Designing a minibinder against YceD, one substitution set at a time

The target is the large ribosomal RNA subunit accumulation protein YceD, from a Gammaproteobacteria bacterium.

Target sequence: MTEVTPQHSLNPGDLARARASVEYRVVPDAFVRLGTAVARHEEAVTVGLRFAPVRGGGIRVRGMASTTVIAACQTCLEELQLTLAAEIDLLLHSEAEVLEAQPIDQDTLQYAEGVLGCTDLVEDQLLLELPMVPRHGTDCMDTLDYTAPPAPELRRSSPFDALRDIDLPV
Starting design, the first parent: DKEKEYIKKYAIIMLKQFDEMAKKGYSGIKLKKKLEEWKEYLKKSGFNNSFAIKVINELEKLIKKLN

The predicted pose of the binder on its target:
């Protein structure tokens, strides 16, 4: 186990040219922005990333990052453990790069060689996994899957209230 | 009270992170979807809350930057 501040200087360009896969753990202290957004971050972040060059110039980064953090439940105010699991699929591009062949829904990040550290990229992705409203469920909200994939019933939201307001023929 | 201040602090921190991501050149779906989800949630649940309105306005600005 590495007890020192982990090295963030992995060069995405070199890794892409080698088509490398890396797997490592990073101590929480390296993730200052994440730590500011939660009550505590005490678990090492597990990172697995693969790098590849893409046609037209650029670097495809794919993988996963995961950790746990402690937040406050906004319902009961008790501590709440959140599992953050970020699936990473990102295209790094330079200013001279043209992204014409990429899927419309491909996430991209402008990248200048030598500036981007892998840890900063991972931290961005973990921050995007934080729920807007950290909350336990009725017993304890599992994963805090806030994006409740089924069916938040939206019928009584503002749109339908507006329709009730319209007394046709208006 | 203490619960409301925590929520405000969290929202402000996250808005700053979203803004920093946009400034460093993120583009595409994930960030934009996150901003839209936050915005839609606040519109649905925050009626006349002045803080929620301010957060929604900041989210709209960021979404426009990403377009």
């Amino acid at each position: 186990m590495t007890e020192v501040t982990p090295q963030h200087s992995l060069n995405p360009g070199d890794l892409a040219r080698a088509r490398a896969s890396v797997e490592y753990r990073v101590v929480p202290d390296a993730f200052v922005r994440l730590g500011t957004a939660v009550a505590r971050h005490e678990e090492a972040v597990t990172v697995g990333l693969r790098f590849a060059p893409v046609r037209g110039g650029g670097i495809r980064v794919r993988g996963m990052a995961s950790t746990t953090v402690i937040a406050a439940c906004q319902t009961c105010l008790e501590e709440l453990q959140l599992t953050l699991a970020a699936e990473i699929d990102l295209l790094l591009h330079s200013e001279a790069e043209v992204l014409e062949a990429q899927p419309i829904d491909q996430d991209t990040l402008q990248y200048a060689e030598g500036v981007l550290g892998c840890t900063d990229l991972v931290e961005d992705q973990l921050l995007l996994e934080l729920p807007m409203v950290p909350r336990h469920g009725t017993d304890c909200m599992d994963t805090l899957d806030y994006t409740a994939p089924p069916a938040p019933e939206l019928r009584r939201s503002s749109p339908f209230d507006a329709l009730r307001d319209i007394d046709l023929p208006v | 009270d203490k619960e409301k201040e925590y929520i405000k602090k969290y929202a402000i921190i996250m808005l700053k992170q979203f803004d920093e991501m946009a400034k460093k050149g993120y583009s595409g779906i994930k960030l934009k979807k996150k901003l839209e989800e936050w915005k839609e949630y606040l519109k649905k649940s925050g009626f006349n809350n002045s803080f929620a309105i301010k957060v929604i306005n900041e989210l709209e600005k960021l979404i426009k930057k990403l377009n």

Every structure and every ranking below is computed; none of it has been measured in a laboratory.

1. What happens when two neighbors in the binder's loop change together, Y26G and S27L, so that one position loses its side chain and the next gains a greasy one?
Prediction: the design ranks lower than the parent, which stays in place. In the parent, Y26 packs against the target's L90, L109 and D124 and hydrogen-bonds to D124. G26 keeps none of that, though its backbone now pairs with T108, a job S27 did before. L27 turns to D124, Q125 and L128 instead. A likely reason is that glycine has no side chain to replace the lost aromatic contact.

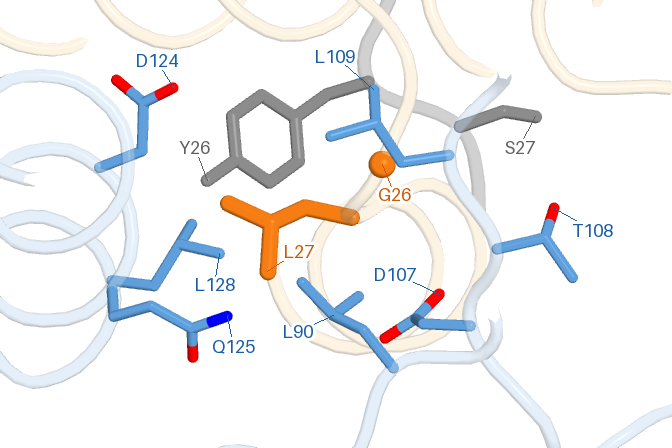
Close-up of Y26G and S27L, with the old side chains in gray, the new ones in orange and the target's L90, D107, T108, L109, D124, Q125 and L128 in blue. These views use one predicted model apiece and draw its polar contacts as dashes; the text counts only contacts that most of the models share.

2. Does the binder care about a hydroxyl at position 41 on helix 2, or about a larger side chain at position 17 on helix 1? The substitutions are Y41F and Q17Y.
Prediction: binding is essentially unchanged, and the parent is kept. F41 still rests on the target's M132 and V133 and also reaches F160. Y17 still packs on R33 and L127, but its hydrogen bond goes to R33's backbone, where Q17 bonded to the side chain. Elsewhere, the binder's K24 loses its salt bridge with D120. Perhaps the aromatic ring matters more than the hydroxyl at 41, since the packing survives without it.

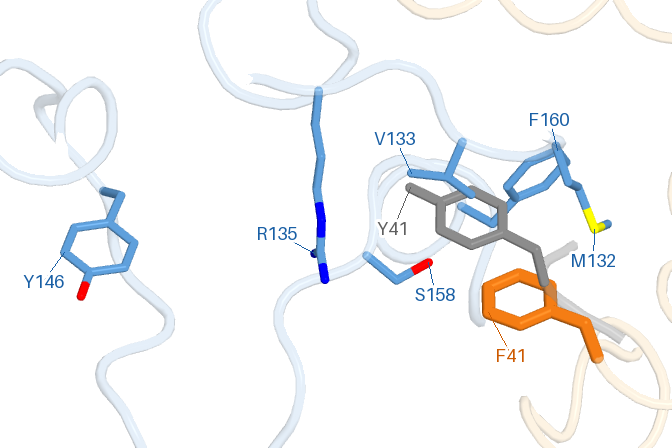
Close-up of Y41F beside the target's M132, V133, R135, Y146, S158 and F160.

3. Suppose helix 2 becomes more aromatic, with K30F near its start and L42F further along. Is that an advantage?
Prediction: a large loss; the design ranks far below the parent, which remains. K30 hydrogen-bonds through its side chain to the backbone of the target's E87 and to Q125, and its own backbone bonds to D107. F30 packs on D107 and L128 but makes none of those bonds. F42 still packs on M132, as L42 did, while the whole pose shifts. The probable cost is polar: phenylalanine cannot form lysine's side-chain hydrogen bonds.

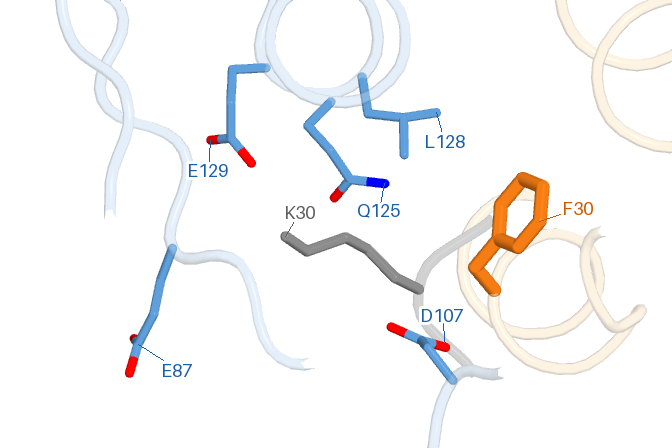
Close-up of K30F with the target's E87, D107, Q125, L128 and E129.

4. Can helix 1 take a charge at position 13, and can the loop take a proline at 25? The substitutions are I13K and G25P.
Prediction: the effect is negative, and the parent holds its place. I13 packs on the target's T36 and A37; K13 keeps T36, adding a hydrogen bond to its backbone, but leaves A37. P25 preserves the backbone pairing with Q110 and even packs on L109. Around them, M14 loses L127 and Y26 loses L90. One inference is that a charged lysine fits less well than isoleucine where the contact is mostly greasy, though the pair was not separated.

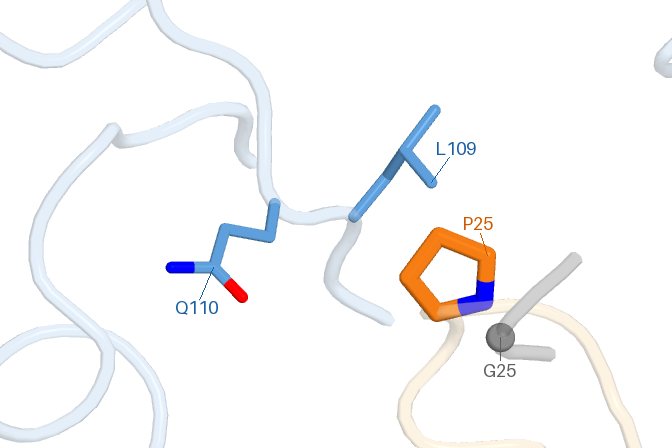
Close-up of G25P facing the target's L109 and Q110.

5. What do two quiet positions on helix 2 contribute? L31V trims a side chain, and E37L swaps an acid for a greasy residue.
Prediction: the design is inferior by the score, so the parent does not change. Yet the local contacts look no poorer. V31 packs on the target's L128, which L31 only grazes, and L37 brushes M132 where E37 has no steady partner. The binder's K30 even gains a salt bridge with E129, against the loss of L42's packing on M132. The contacts do not really account for this result.

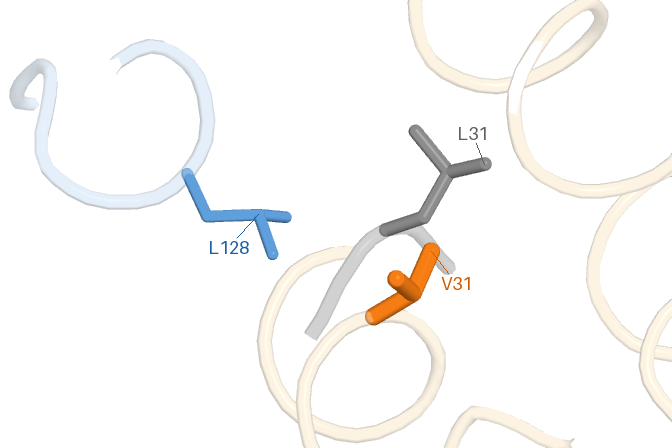
Close-up of L31V next to the target's L128.

6. Now take two tyrosines away, one from each helix: Y6L on helix 1 and Y41E on helix 2. Which way does the ranking move?
Prediction: it moves up, and this design becomes the new parent. L6 touches the target's A72 and L77 only lightly, where Y6 packed on A72. E41 keeps the packing on M132 and V133. The clearest additions are at the unaltered S27, which now hydrogen-bonds to D107 and to T108, side chain and backbone. Why changes on the helices should help there is not evident, and the gain cannot be assigned to either substitution.

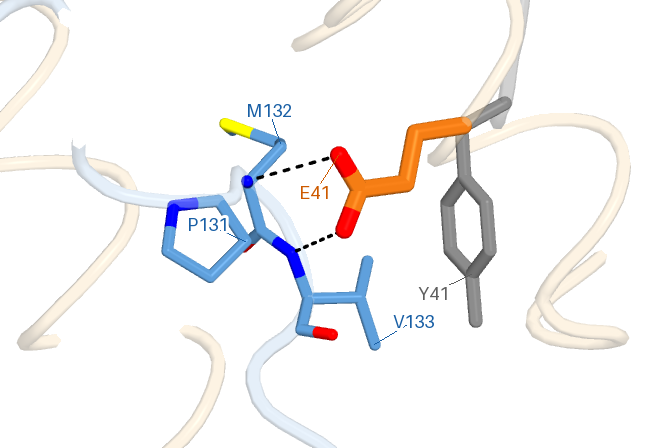
Close-up of Y41E near the target's P131, M132 and V133, with the old binder laid onto the new pose.

7. How does the start of helix 2 respond to charge? Here I29K brings a positive side chain and L31D a negative one.
Prediction: binding is strongly reduced, and the parent stands. I29 packs on the target's D105, Q106 and D107; K29 retains only D105, along with the backbone hydrogen bond to D107. D31 grazes L128 just as L31 did. The pose shifts, and helix 1 loses contacts too: I13 with T36, Q17 with R33, M21 with L127. It may be that charged side chains pay too much to leave water here.

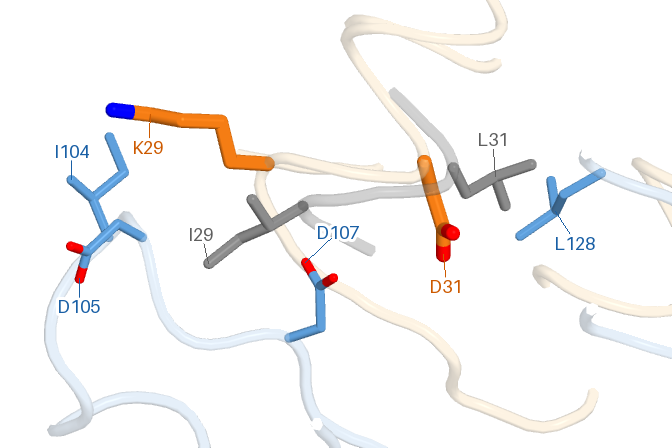
Close-up of I29K and L31D with the target's I104, D105, D107 and L128, the old binder laid onto the new pose.

8. What if an aromatic ring is removed from helix 1 and another placed on helix 2, through Y10Q and K30Y?
Prediction: the design ranks far lower, leaving the parent as it was. Y10 hydrogen-bonds to the backbone of the target's P131 and packs on M132 and P134; Q10 keeps M132 alone. Y30 holds on to L128 and finds a hydrogen bond to E129, but gives up K30's bonds to Q125 and to E87's backbone. Glutamine's lack of an aromatic ring probably weakens the packing at 10, though the two changes share the blame.

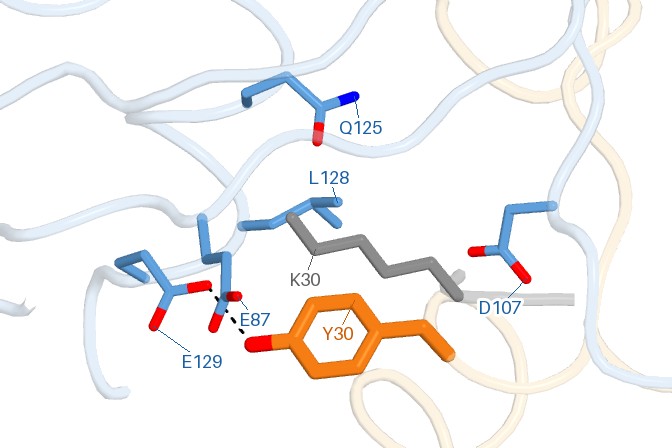
Close-up of K30Y with the target's E87, D107, Q125, L128 and E129.

9. How much can rest on one oxygen atom? Y26F removes the loop tyrosine's hydroxyl, and L31V trims helix 2 again.
Prediction: a large loss, with the parent retained. F26 still packs on the target's L90, L109 and D124, but no longer on L121, and the hydrogen bond to D124 is gone. V31 packs on L128. Nearby, S27 loses its hydrogen bonds to D107 and to T108's backbone. The missing hydroxyl is a plausible culprit, since phenylalanine cannot make that bond, but L31V clouds the verdict.

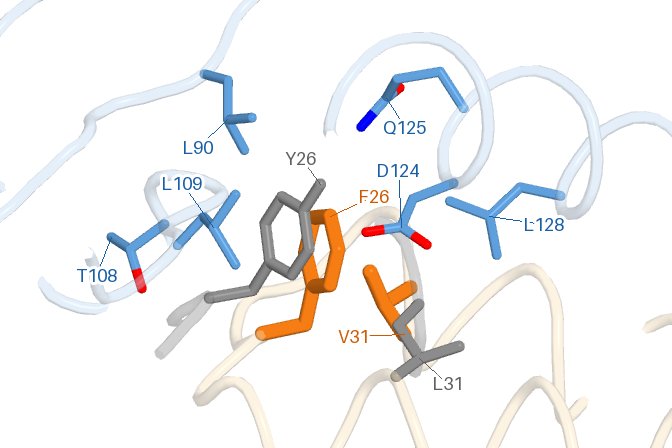
Close-up of Y26F and L31V with the target's L90, T108, L109, D124, Q125 and L128, the old binder laid onto the new pose.

10. Would two large aromatic residues give helix 2 a better grip? The substitutions are K34W and E41F.
Prediction: far inferior by the score; the parent survives. W34 gains a hydrogen bond to the backbone of the target's L130 and packs on M132, but abandons L128, where K34 sat. F41 leaves M132 and V133 for F160 and L163. The pose shifts, and Y26 loses both its packing on D124 and its hydrogen bond to it. Bulk may be the trouble, with large rings pushing the binder into a different position.

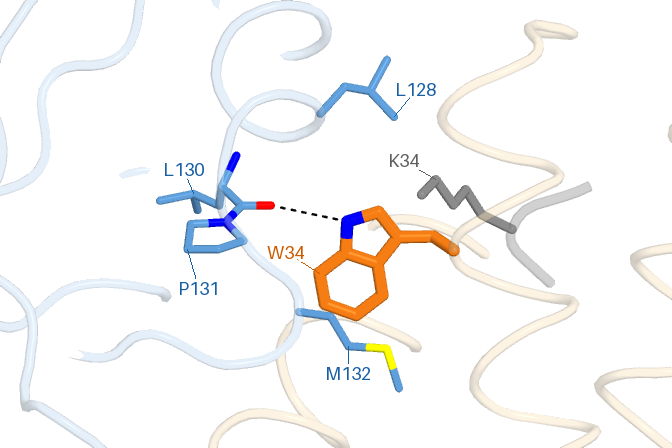
Close-up of K34W with the target's L128, L130, P131 and M132, the old binder laid onto the new pose.

11. Can a lysine replace the leucine at 31 on helix 2, while F47I shrinks a side chain in a loop?
Prediction: the effect is strongly negative, and the parent is unchanged. K31 grazes the target's L128 no more firmly than L31 did, and I47 just reaches R135, where F47 has no steady contact. The losses lie elsewhere: Q17's hydrogen bond to R33, M21's packing on L127 and K24's salt bridge with D120. The direct contacts say little about so large a drop.

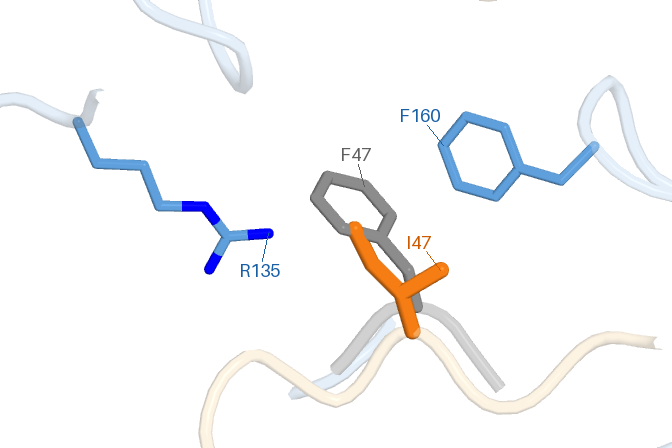
Close-up of F47I near the target's R135 and F160, with the old binder laid onto the new pose.

12. What follows from reshaping two greasy positions on helix 1, with I7F adding a ring and M21I shortening a side chain?
Prediction: the design is superior and becomes the new parent. F7 packs on the target's Q74, as I7 did, and also reaches M132. I21 stays on D124 and L127 but gives up L128. The pose shifts, L6 gains packing on Q74, and Q17 loses its hydrogen bond to R33. The larger aromatic surface at 7 may help, although the two substitutions were tried only together.

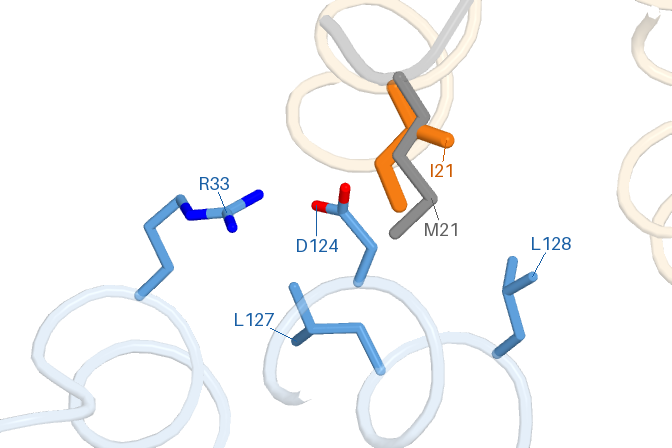
Close-up of M21I with the target's R33, D124, L127 and L128.

13. Is a small polar side chain enough at position 10 of helix 1? Y10N asks that, while S45T adds a methyl group on helix 2.
Prediction: binding is reduced, and the parent remains. N10 only skims the target's P134, losing Y10's packing on M132 and its hydrogen bond to P131's backbone. T45 does gain packing on V133. The pose shifts, and F7 lets go of both Q74 and M132. Asparagine is probably too small to fill tyrosine's place.

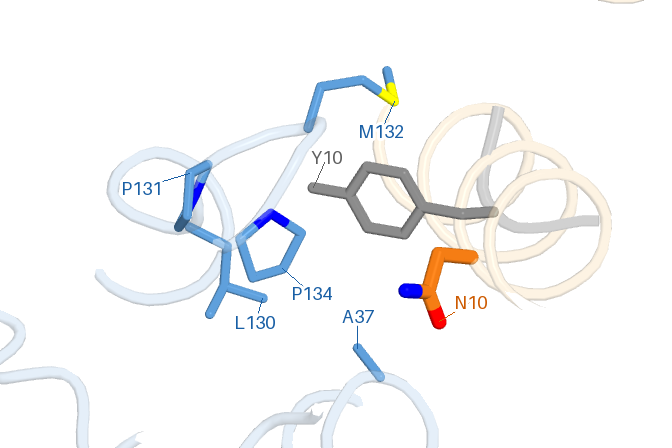
Close-up of Y10N with the target's A37, L130, P131, M132 and P134.

14. On helix 2, K34F trades charge for a ring, and W38M trades a ring for a flexible chain. Do they balance out?
Prediction: no, the design falls far below the parent, which is kept. F34 packs on the target's L128 and E129 but loses K34's salt bridge with E129. M38 still packs on P131 and M132, without W38's contact with L130 or its hydrogen bond to L130's backbone. The pose shifts, and F7 leaves M132. A neutral ring cannot replace lysine's charge beside an acid, which may be part of the cost.

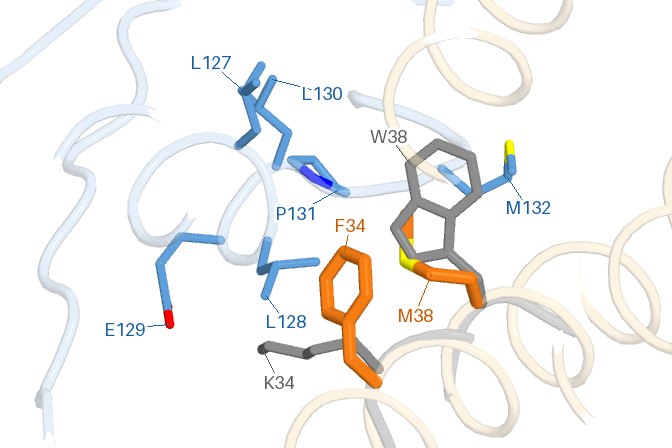
Close-up of W38M and K34F with the target's L127, L128, E129, L130, P131 and M132, the old binder laid onto the new pose.

15. How exacting is the junction between loop and helix 2? S27A removes a hydroxyl, and I29L merely rearranges a greasy side chain.
Prediction: the design ranks lower, and the parent stays. A27 keeps the backbone pairing with the target's T108 but loses S27's hydrogen bonds to D107 and to T108's backbone. L29 still packs on D105, no longer on D107, though its backbone bond to D107 persists. Alanine's lack of a hydroxyl offers a simple partial explanation.

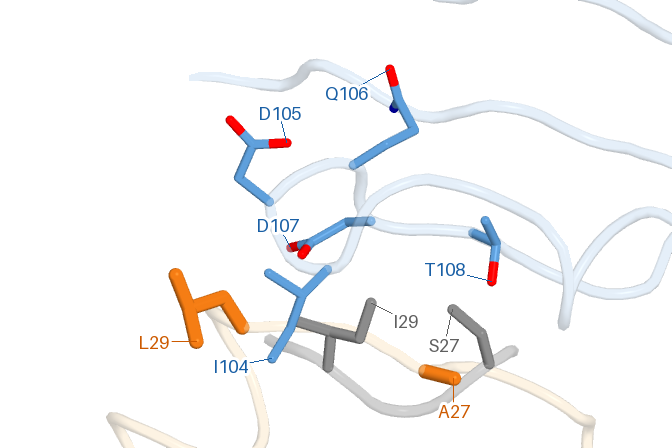
Close-up of I29L and S27A with the target's I104, D105, Q106, D107 and T108.

16. If a ring is acceptable at position 7, is a bigger one better? F7W is joined by E5K, also on helix 1.
Prediction: the ranking is about level, so the parent is not replaced. W7 packs on the target's Q74 and V133 and hydrogen-bonds to M132's backbone, while its own backbone bonds to Q74. Against that, L6 loses Q74 and Y26 loses L121. Neither E5 nor K5 has a steady contact. Gains and losses may simply offset each other.

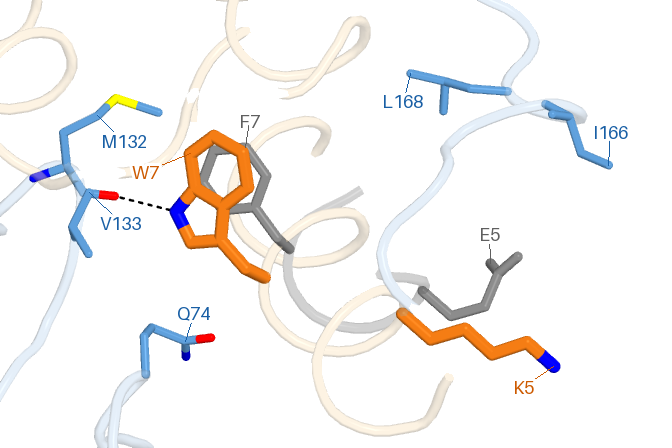
Close-up of F7W and E5K with the target's Q74, M132, V133, I166 and L168.

The best design overall is therefore the parent set by design 12: the starting sequence with Y6L, I7F, M21I and Y41E. It ranks above the start.

Final design: DKEKELFKKYAIIMLKQFDEIAKKGYSGIKLKKKLEEWKEELKKSGFNNSFAIKVINELEKLIKKLN

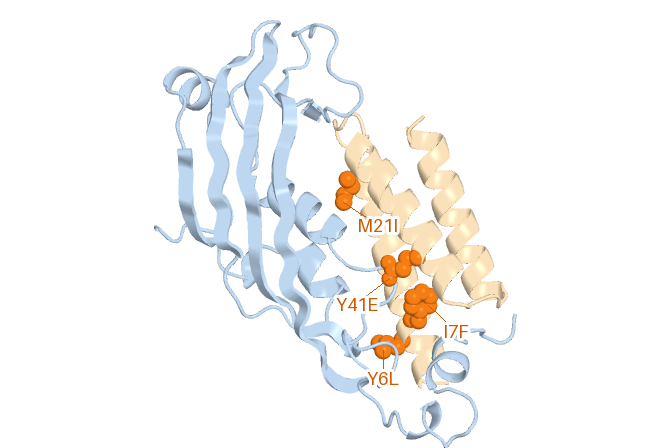
The whole final complex, with the target in pale blue, the binder in pale orange and the side chains that differ from the start as orange spheres.

What, then, does this target want from a binder? On helix 1, the predictions favor a greasy face that meets A72, Q74, T36, A37 and L127, with an aromatic residue at 7, where phenylalanine and tryptophan score alike. Position 10 favors tyrosine for the stretch from P131 to P134; both smaller polar replacements sit in losing designs.

In the loop, Y26 combines packing on L90 and L109 with a hydrogen bond to D124, and S27 bonds to D107 and T108. Designs that change either residue rank lower. On helix 2, lysines suit 30 and 34, close to Q125 and E129, and every aromatic replacement there belongs to a design that drops sharply. Isoleucine at 29 and leucine at 31 are also best left alone, though the contacts explain 31 poorly. Position 41 is more tolerant: tyrosine and phenylalanine score alike in one setting, and glutamate is part of an improved design.

What to avoid, then, is charge at greasy positions, extra aromatic bulk in place of the helix 2 lysines, and the loss of the loop's hydroxyls. Since the substitutions were tried in pairs, each of these lessons is a leaning of the predictions, not a settled effect of one residue.